# Antibody variants against a Phascolarctobacterium helix-turn-helix domain-containing protein

Target sequence: MRLAEYVYNYRKEHGLSMQAFGDMCGLSRAYISILEKGINPTTGKPFVPAIETLKKIADATNSDIDTLLKIIDGTEHVKLNVTPTLSPTAEPLTHHELQHIKKYRQLDADGRERVDAMLDIEFAQIQRKNDDAQKEEVSCVG

Starting antibody Fv, numbered sequentially along each chain: VH: QITLKESGPTLVKPTQTLTLTCTFSGFSLATSDDGASWIRQPPGKALEWLASIEGEDEKEYNPSLKSRLTVTKDTSKNQVVLTMTNMDPVDTATYYCARLEDDNLRYWGQGTLVTVSS VL: DIQMTQSPSSLSTSVGDRVTITCRASQDIYYHFAWYQQKPGKAPKLLIYDATHLQSGVASRFSGSGSGTDFTFTISSLQPEDVATYFCQQRSRLPSTFGQGTKLEIK

The predicted pose of the binder on its target:
Amino acid sequence: MRLAEYVYNYRKEHGLSMQAFGDMCGLSRAYISILEKGINPTTGKPFVPAIETLKKIADATNSDIDTLLKIIDGTEHVKLNVTPTLSPTAEPLTHHELQHIKKYRQLDADGRERVDAMLDIEFAQIQRKNDDAQKEEVSCVG
Amino acid sequence: QITLKESGPTLVKPTQTLTLTCTFSGFSLATSDDGASWIRQPPGKALEWLASIEGEDEKEYNPSLKSRLTVTKDTSKNQVVLTMTNMDPVDTATYYCARLEDDNLRYWGQGTLVTVSS
Amino acid sequence: DIQMTQSPSSLSTSVGDRVTITCRASQDIYYHFAWYQQKPGKAPKLLIYDATHLQSGVASRFSGSGSGTDFTFTISSLQPEDVATYFCQQRSRLPSTFGQGTKLEIK
């Protein structure tokens, strides 16, 4: 089941507007609208919700994150939020990338720090080629 | 009862800027994240979506017209305003505003015919 | 842009007949789809939203079905007041786009 369908079905079954459901989740009406579309209407790219957003939706629908992830697993890309705030236009995650996140969560603190360090090294190399791409400020505060 | 009314000039000369105002009644823009869309219909032709505004400042524009369009919301006057620059005779159409509610255009104004000619 | 192709472009039938109008989207738009009625000189009126849901205050003889790319609008028993042009719309992708319409007339 797609996340968009999960959200829509819940709202309609409970007689909730996008605004009312957003209030329950602590998400804006606009964000609920994008979730239900499943596609960023401006860029045409698949919309990828942050993991924190999935937690909010699971809590608001009397479920949990693990249950929700099983419902949408294999049909959705999920963005791991390693910072507190991400743009809705953020890069989509593949199912393979989601599996990497599941492994990361099982690591101890030392293991996570080593993985983070390696990721930072590799990201910096790629960043030099494409840095300054442009204007989009992503408010990421950790 | 929610109603919308378009107002503005009915005759515009080529190259001039069109400004249209949509005034809401029975609904407050100040207390809702709902918004409005602007849609036009040339005589005898299909509807064409122009722009939408909702929430605090969430704007969308038809990409083919984006350089010519600006949409704003004035919650103190309960109004949404469309500005379209560099008008041309092909822009002659009836211009509608419609209220967005859960992404649906549930309530439409009566429309205003704007003719662009010398 | 997503093209919305309506069929037929016009239709003439009798009071009491079942009317069927179709609309095809050039890409999958899920359920982000609506049907409108427009009478001459009047604004469009929303009839069906989210592909299948009847708008409040709309007669139950109107219905919509379909999802994805193929959508159908039905009037179960045509009434004289249903003479109008009917439009489909997608709202899944930017820009939102409308079909060219189906003009419905009574014989």

All structures and outcomes here are computed predictions, with no experimental measurements behind them.

## Heavy-chain Glu58→Asp and light-chain Tyr31→Met

Do heavy-chain Glu58→Asp and light-chain Tyr31→Met reduce the binder's hold on the target?

Result: Yes, the predicted hold is reduced. In the starting design, heavy-chain Glu58 rests against target Ala30, and light-chain Tyr31 against target Tyr8. The candidate has no reliable pose, and neither change can be blamed separately. Both are dropped.

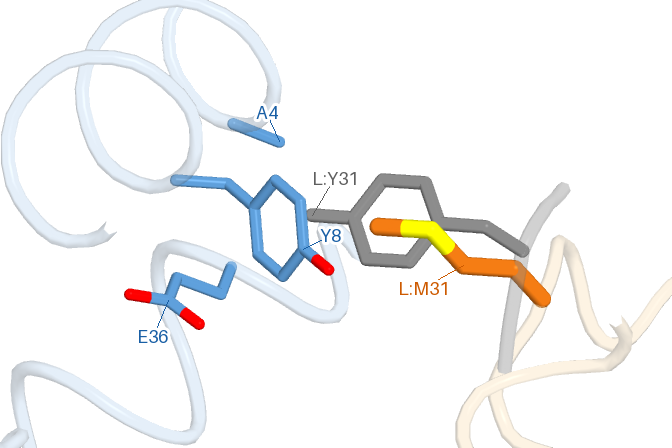
Light-chain Tyr31→Met with target Ala4, Tyr8 and Glu36, showing the old side chain in gray, the new in orange and target residues in blue. Dashes in these pictures mark polar contacts in a single prediction; a bond that most other predictions lack is treated as absent in the text.

## Light-chain Asp28→Ala

Can light-chain Asp28→Ala be regarded as beneficial for engaging the target?

Result: No, it is predicted to be detrimental. The aspartate only grazes target Arg2, yet without it the binder's placement becomes uncertain. Longer-range charge attraction may matter, but the contacts alone do not explain the loss. The aspartate stays.

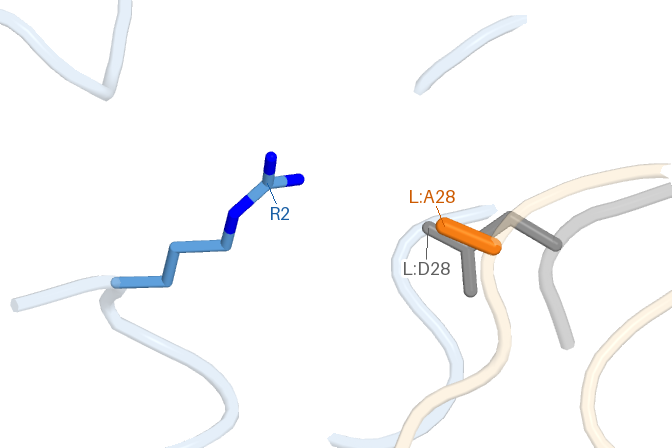
Light-chain Asp28→Ala with target Arg2.

## Heavy-chain Glu54→Tyr and light-chain Asp50→Trp

Would one anticipate weaker binding with heavy-chain Glu54→Tyr and light-chain Asp50→Trp?

Result: Yes, weaker binding is predicted. The glutamate forms a salt bridge with target Arg29, and the aspartate hydrogen-bonds to target Tyr8. Bulky, uncharged rings plausibly disrupt one or both pairings, though no dependable pose emerges to show this. Neither is kept.

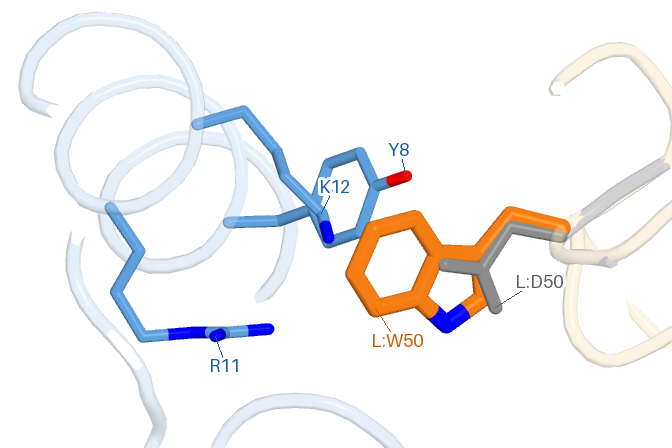
Light-chain Asp50→Trp, overlaid on the earlier pose, with target Tyr8, Arg11 and Lys12.

## Light-chain Tyr31→Gly and Asp50→Arg

What do light-chain Tyr31→Gly and Asp50→Arg do to binding?

Result: They greatly impair predicted binding. Both original residues lie against target Tyr8, and the candidate finds no convincing placement. Glycine removes a packing surface, while arginine may be repelled by target Arg11 and Lys12. Both changes are discarded.

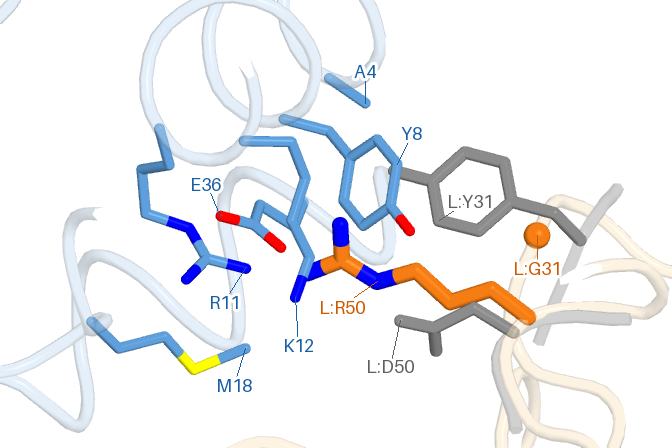
Light-chain Tyr31→Gly and Asp50→Arg, overlaid on the earlier pose, with target Tyr8, Arg11, Lys12 and Glu36.

## Heavy-chain Asp102→Trp and light-chain Tyr30→Asp

In which direction do heavy-chain Asp102→Trp and light-chain Tyr30→Asp push binding?

Result: Nowhere much; predicted binding stays put. Heavy-chain Asp102 forms a salt bridge with target Arg11 and a hydrogen bond to the backbone of target Met18. Tryptophan instead meets target Lys37, Ile39 and Pro41, while light-chain position 30 loses its contact with target Arg2. The binder sits differently, so the tie does not show that tryptophan fits the original site. The starting design remains the running best.

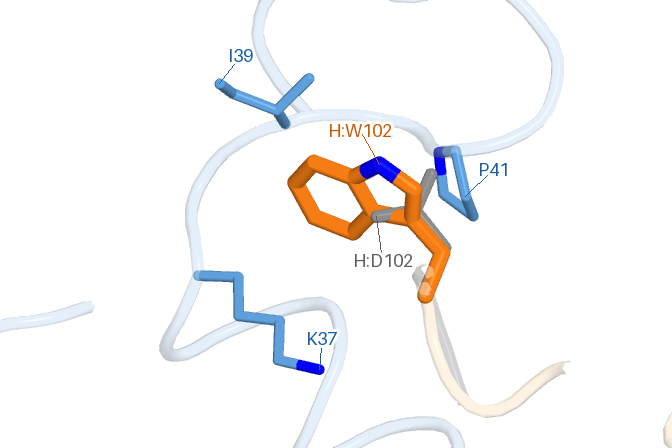
Heavy-chain Asp102→Trp with target Lys37, Ile39 and Pro41, the old binder overlaid on the new pose.

## Light-chain Tyr31→Ser

How does light-chain Tyr31→Ser fare compared with the running best?

Result: It is predicted to fare worse. No trustworthy pose emerges, and this time the loss traces to a single position. Serine is probably too small to cover target Tyr8 as tyrosine does, and it is not kept.

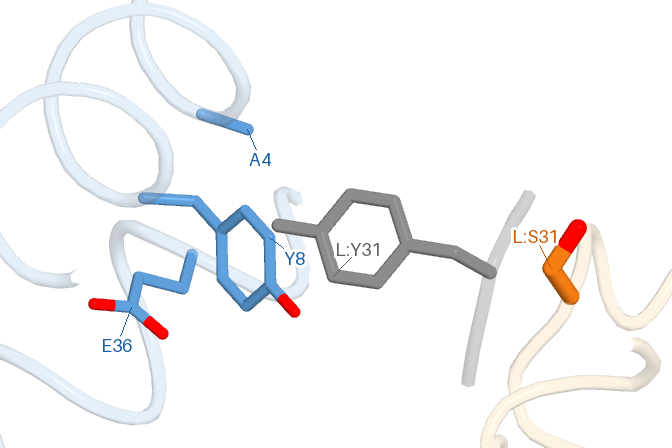
Light-chain Tyr31→Ser with target Ala4, Tyr8 and Glu36.

## Light-chain Tyr31→Arg and Arg93→Leu

If I may ask, do light-chain Tyr31→Arg and Arg93→Leu loosen the binder's hold?

Result: No, the predicted hold becomes firmer. Light-chain Arg31 still leans on target Tyr8. Light-chain Leu93 keeps the contact with target Ile39 and adds target Pro41 and Gly44, a largely nonpolar patch that plausibly suits leucine. Elsewhere, heavy-chain Asp103 loses its salt bridge to target Lys37. Neither change can be credited alone, and both enter the running best.

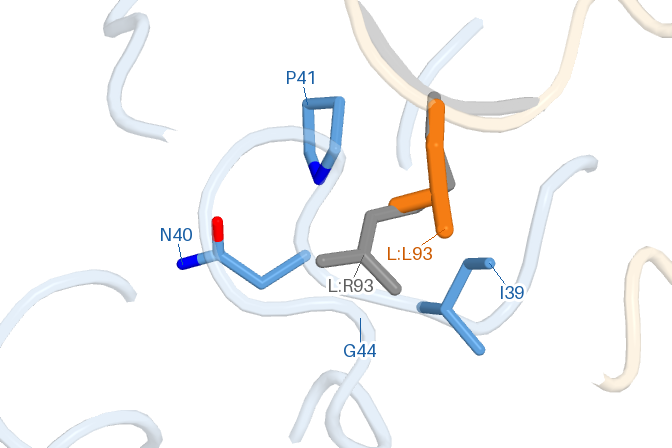
Light-chain Arg93→Leu with target Ile39, Asn40, Pro41 and Gly44, the old binder overlaid on the new pose.

## Heavy-chain Glu58→Phe and Asp103→Tyr

Can heavy-chain Glu58→Phe and Asp103→Tyr be considered beneficial?

Result: No, they are predicted to be highly detrimental. In the running best, both acids form salt bridges with target Arg29, and the aspartate also hydrogen-bonds to target Ser33. Aromatic rings cannot replace that charge pairing, which may be why the candidate cannot be placed reliably. Both acids stay.

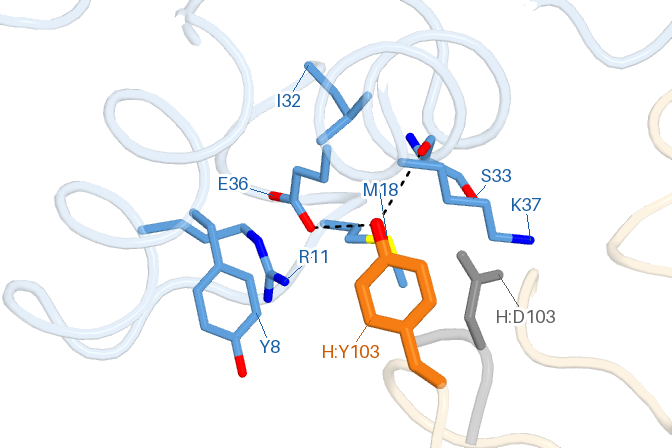
Heavy-chain Asp103→Tyr with target Met18, Ile32, Ser33, Glu36 and Lys37.

## Heavy-chain Glu54→Asp and light-chain Arg31→Ile

Would one expect heavy-chain Glu54→Asp with light-chain Arg31→Ile to bind less well than the running best?

Result: No, better binding is predicted. The shorter acid retains the salt bridge to target Arg29, and isoleucine offers target Tyr8 a nonpolar surface. Heavy-chain Glu56 gains a hydrogen bond to target Gln19, though it nears the like-charged target Asp23. Some contacts disappear, including the bridge from heavy-chain Glu58 to target Arg29. Either change could drive the gain, and both are carried forward.

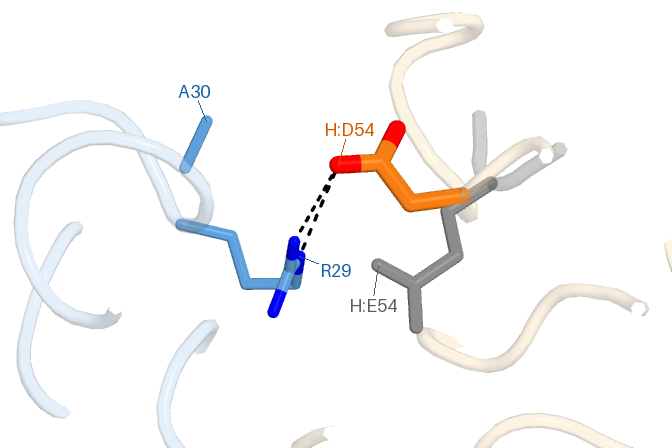
Heavy-chain Glu54→Asp with target Arg29 and Ala30.

## Heavy-chain Asp102→Trp and light-chain His32→Trp

Can you explain what heavy-chain Asp102→Trp and light-chain His32→Trp do to binding?

Result: They severely impair predicted binding. The aspartate's bonds to target Arg11 and Met18 are given up together with the histidine's hydrogen bond to the backbone of target Glu36. Large indole rings may crowd these polar sites, but there is no credible pose to inspect. Neither is adopted.

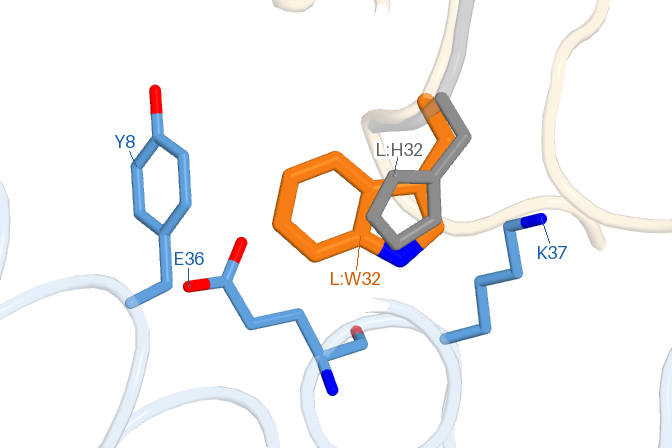
Light-chain His32→Trp, overlaid on the earlier pose, with target Tyr8, Glu36 and Lys37.

## Light-chain Tyr30→Phe and Leu93→Ile

Which way do light-chain Tyr30→Phe and Leu93→Ile move binding?

Result: Neither way; the prediction is about level. The tyrosine now rests on target Glu5, and phenylalanine also reaches target Arg2, Ala4 and Tyr8. Isoleucine, however, loses touch with target Pro41, and light-chain Leu94 loses its backbone hydrogen bond to that proline. Gains and losses may cancel, and the running best stands.

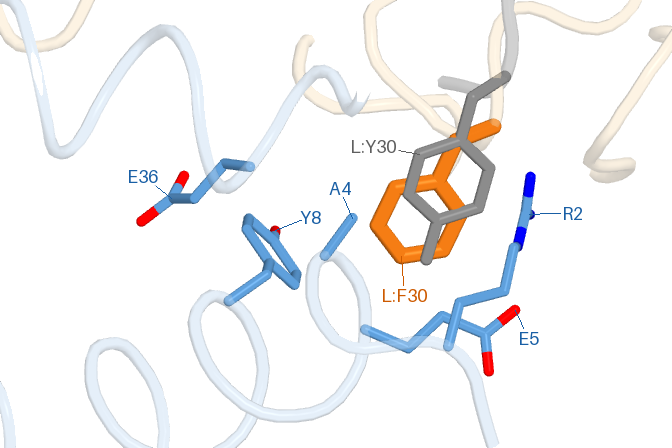
Light-chain Tyr30→Phe with target Arg2, Ala4, Glu5 and Tyr8.

## Heavy-chain Asp33→Asn

How does heavy-chain Asp33→Asn fare against the target?

Result: It is predicted to fare about equally. Asparagine stays against target Gln19 but drops the hydrogen bond to target Ser17, suggesting that neither this bond nor the charge is essential. The change is not kept.

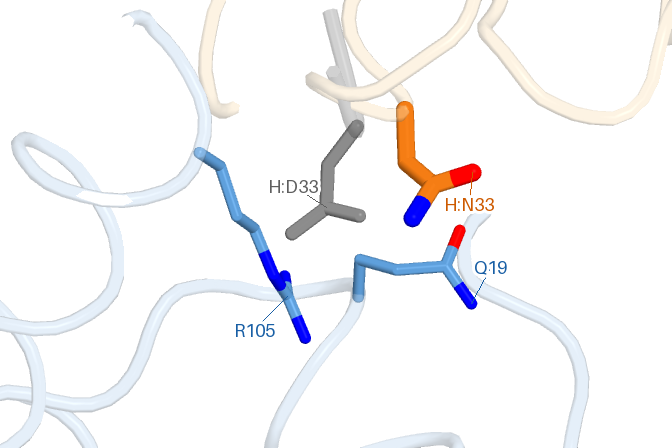
Heavy-chain Asp33→Asn with target Gln19 and Arg105, the old binder overlaid on the new pose.

## Light-chain Leu93→Phe

Does light-chain Leu93→Phe reduce how well the binder holds on?

Result: Yes, the predicted hold is reduced. Leucine touches target Ile39 and Pro41, whereas phenylalanine touches target Ile39 and Gly44. Isoleucine also loses the proline in a paired candidate that ties, so the ring's bulk or shape may matter more than that contact. Leucine stays.

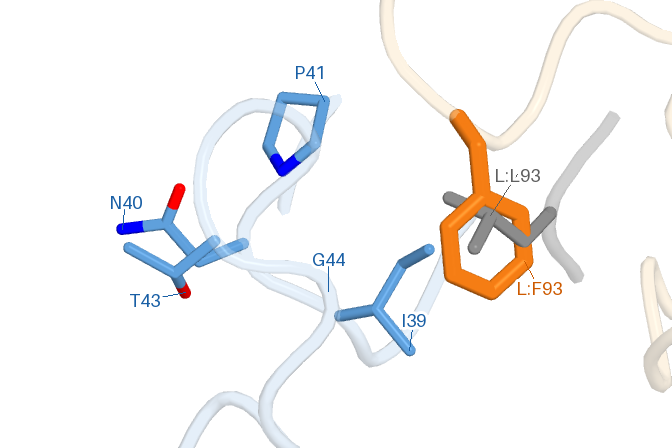
Light-chain Leu93→Phe with target Ile39, Pro41 and Gly44.

## Light-chain Ser92→Ala

Is light-chain Ser92→Ala beneficial for engaging the target?

Result: No, it is predicted to be inconsequential. Either residue merely brushes target Lys37, Ile39 and Pro41, so the hydroxyl appears to contribute little. Serine is retained.

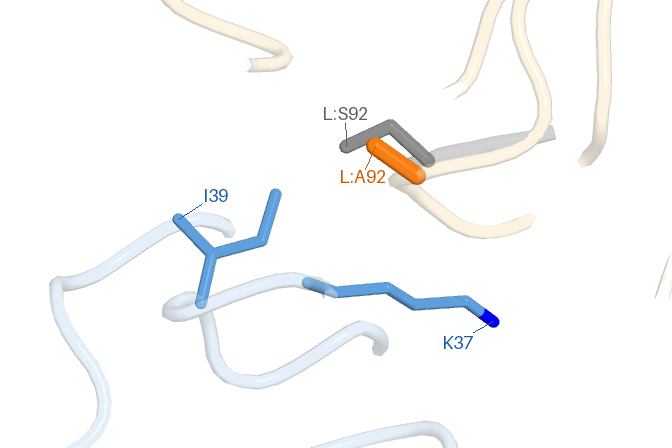
Light-chain Ser92→Ala with target Lys37 and Ile39.

## Light-chain Tyr30→Phe

Would one anticipate weaker binding from light-chain Tyr30→Phe alone?

Result: No, comparable binding is predicted. Phenylalanine keeps the contact with target Glu5 and adds target Arg2 and Ala4. The hydroxyl seems dispensable, and touching more residues brings no evident advantage. Tyrosine stays.

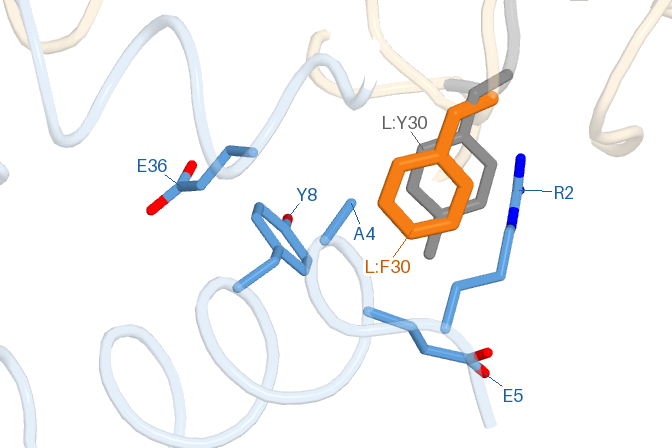
Light-chain Tyr30→Phe with target Arg2, Ala4, Glu5 and Tyr8.

## Heavy-chain Gly55→Ser

What does heavy-chain Gly55→Ser do to binding?

Result: It enhances predicted binding. Glycine makes no consistent contact, whereas serine hydrogen-bonds to target Gln19. Heavy-chain Asp33 and Glu56 also settle against target Ser17 and Ser28, respectively. The new bond is a likely contributor, perhaps helped by a less flexible loop. The change joins the running best.

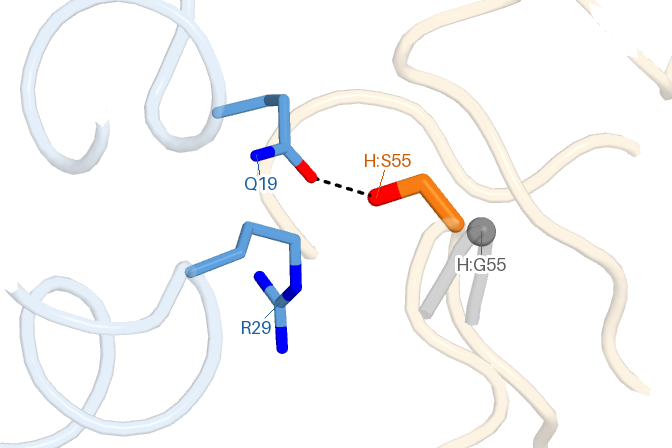
Heavy-chain Gly55→Ser with target Gln19 and Arg29.

## The resulting design and what the target wants

The best design overall combines heavy-chain Glu54→Asp and Gly55→Ser with light-chain Tyr31→Ile and Arg93→Leu. It is predicted to bind far better than the start, with a confidently modelled interface.

Final sequence: VH: QITLKESGPTLVKPTQTLTLTCTFSGFSLATSDDGASWIRQPPGKALEWLASIDSEDEKEYNPSLKSRLTVTKDTSKNQVVLTMTNMDPVDTATYYCARLEDDNLRYWGQGTLVTVSS VL: DIQMTQSPSSLSTSVGDRVTITCRASQDIYIHFAWYQQKPGKAPKLLIYDATHLQSGVASRFSGSGSGTDFTFTISSLQPEDVATYFCQQRSLLPSTFGQGTKLEIK

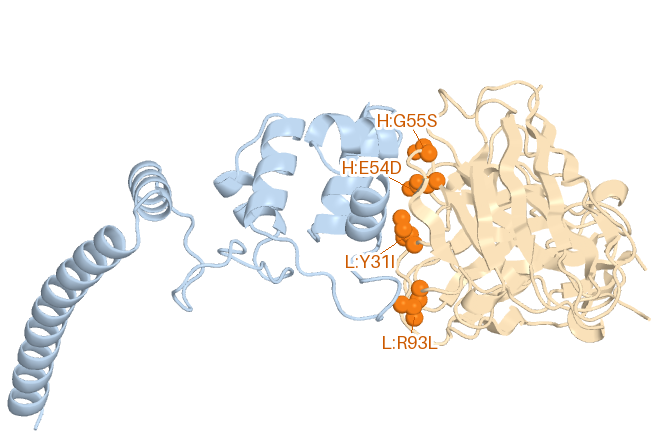
The whole final complex, with the target pale blue, the binder pale orange and side chains that differ from the start as orange spheres.

On the heavy chain, the predictions favor acids facing the target's arginines: Asp54 and Asp103 at target Arg29, and Asp102 at target Arg11. They also favor a small hydrogen-bonding side chain at position 55, facing target Gln19, where serine gives the only gain traced to a single change.

On the light chain, they favor a substantial packing side chain such as isoleucine at position 31, against target Tyr8, and leucine at position 93, by target Pro41. Light-chain Asp50, His32 and the Leu94 backbone supply hydrogen bonds to target Tyr8, Glu36 and Pro41, respectively. Light-chain positions 30 and 92 and heavy-chain position 33 tolerate conservative changes.

The predictions argue against alanine at light-chain position 28, a very small residue at 31 and phenylalanine at 93. They also generally disfavor bulky replacements for the interface acids or light-chain His32, although that evidence comes entirely from paired changes.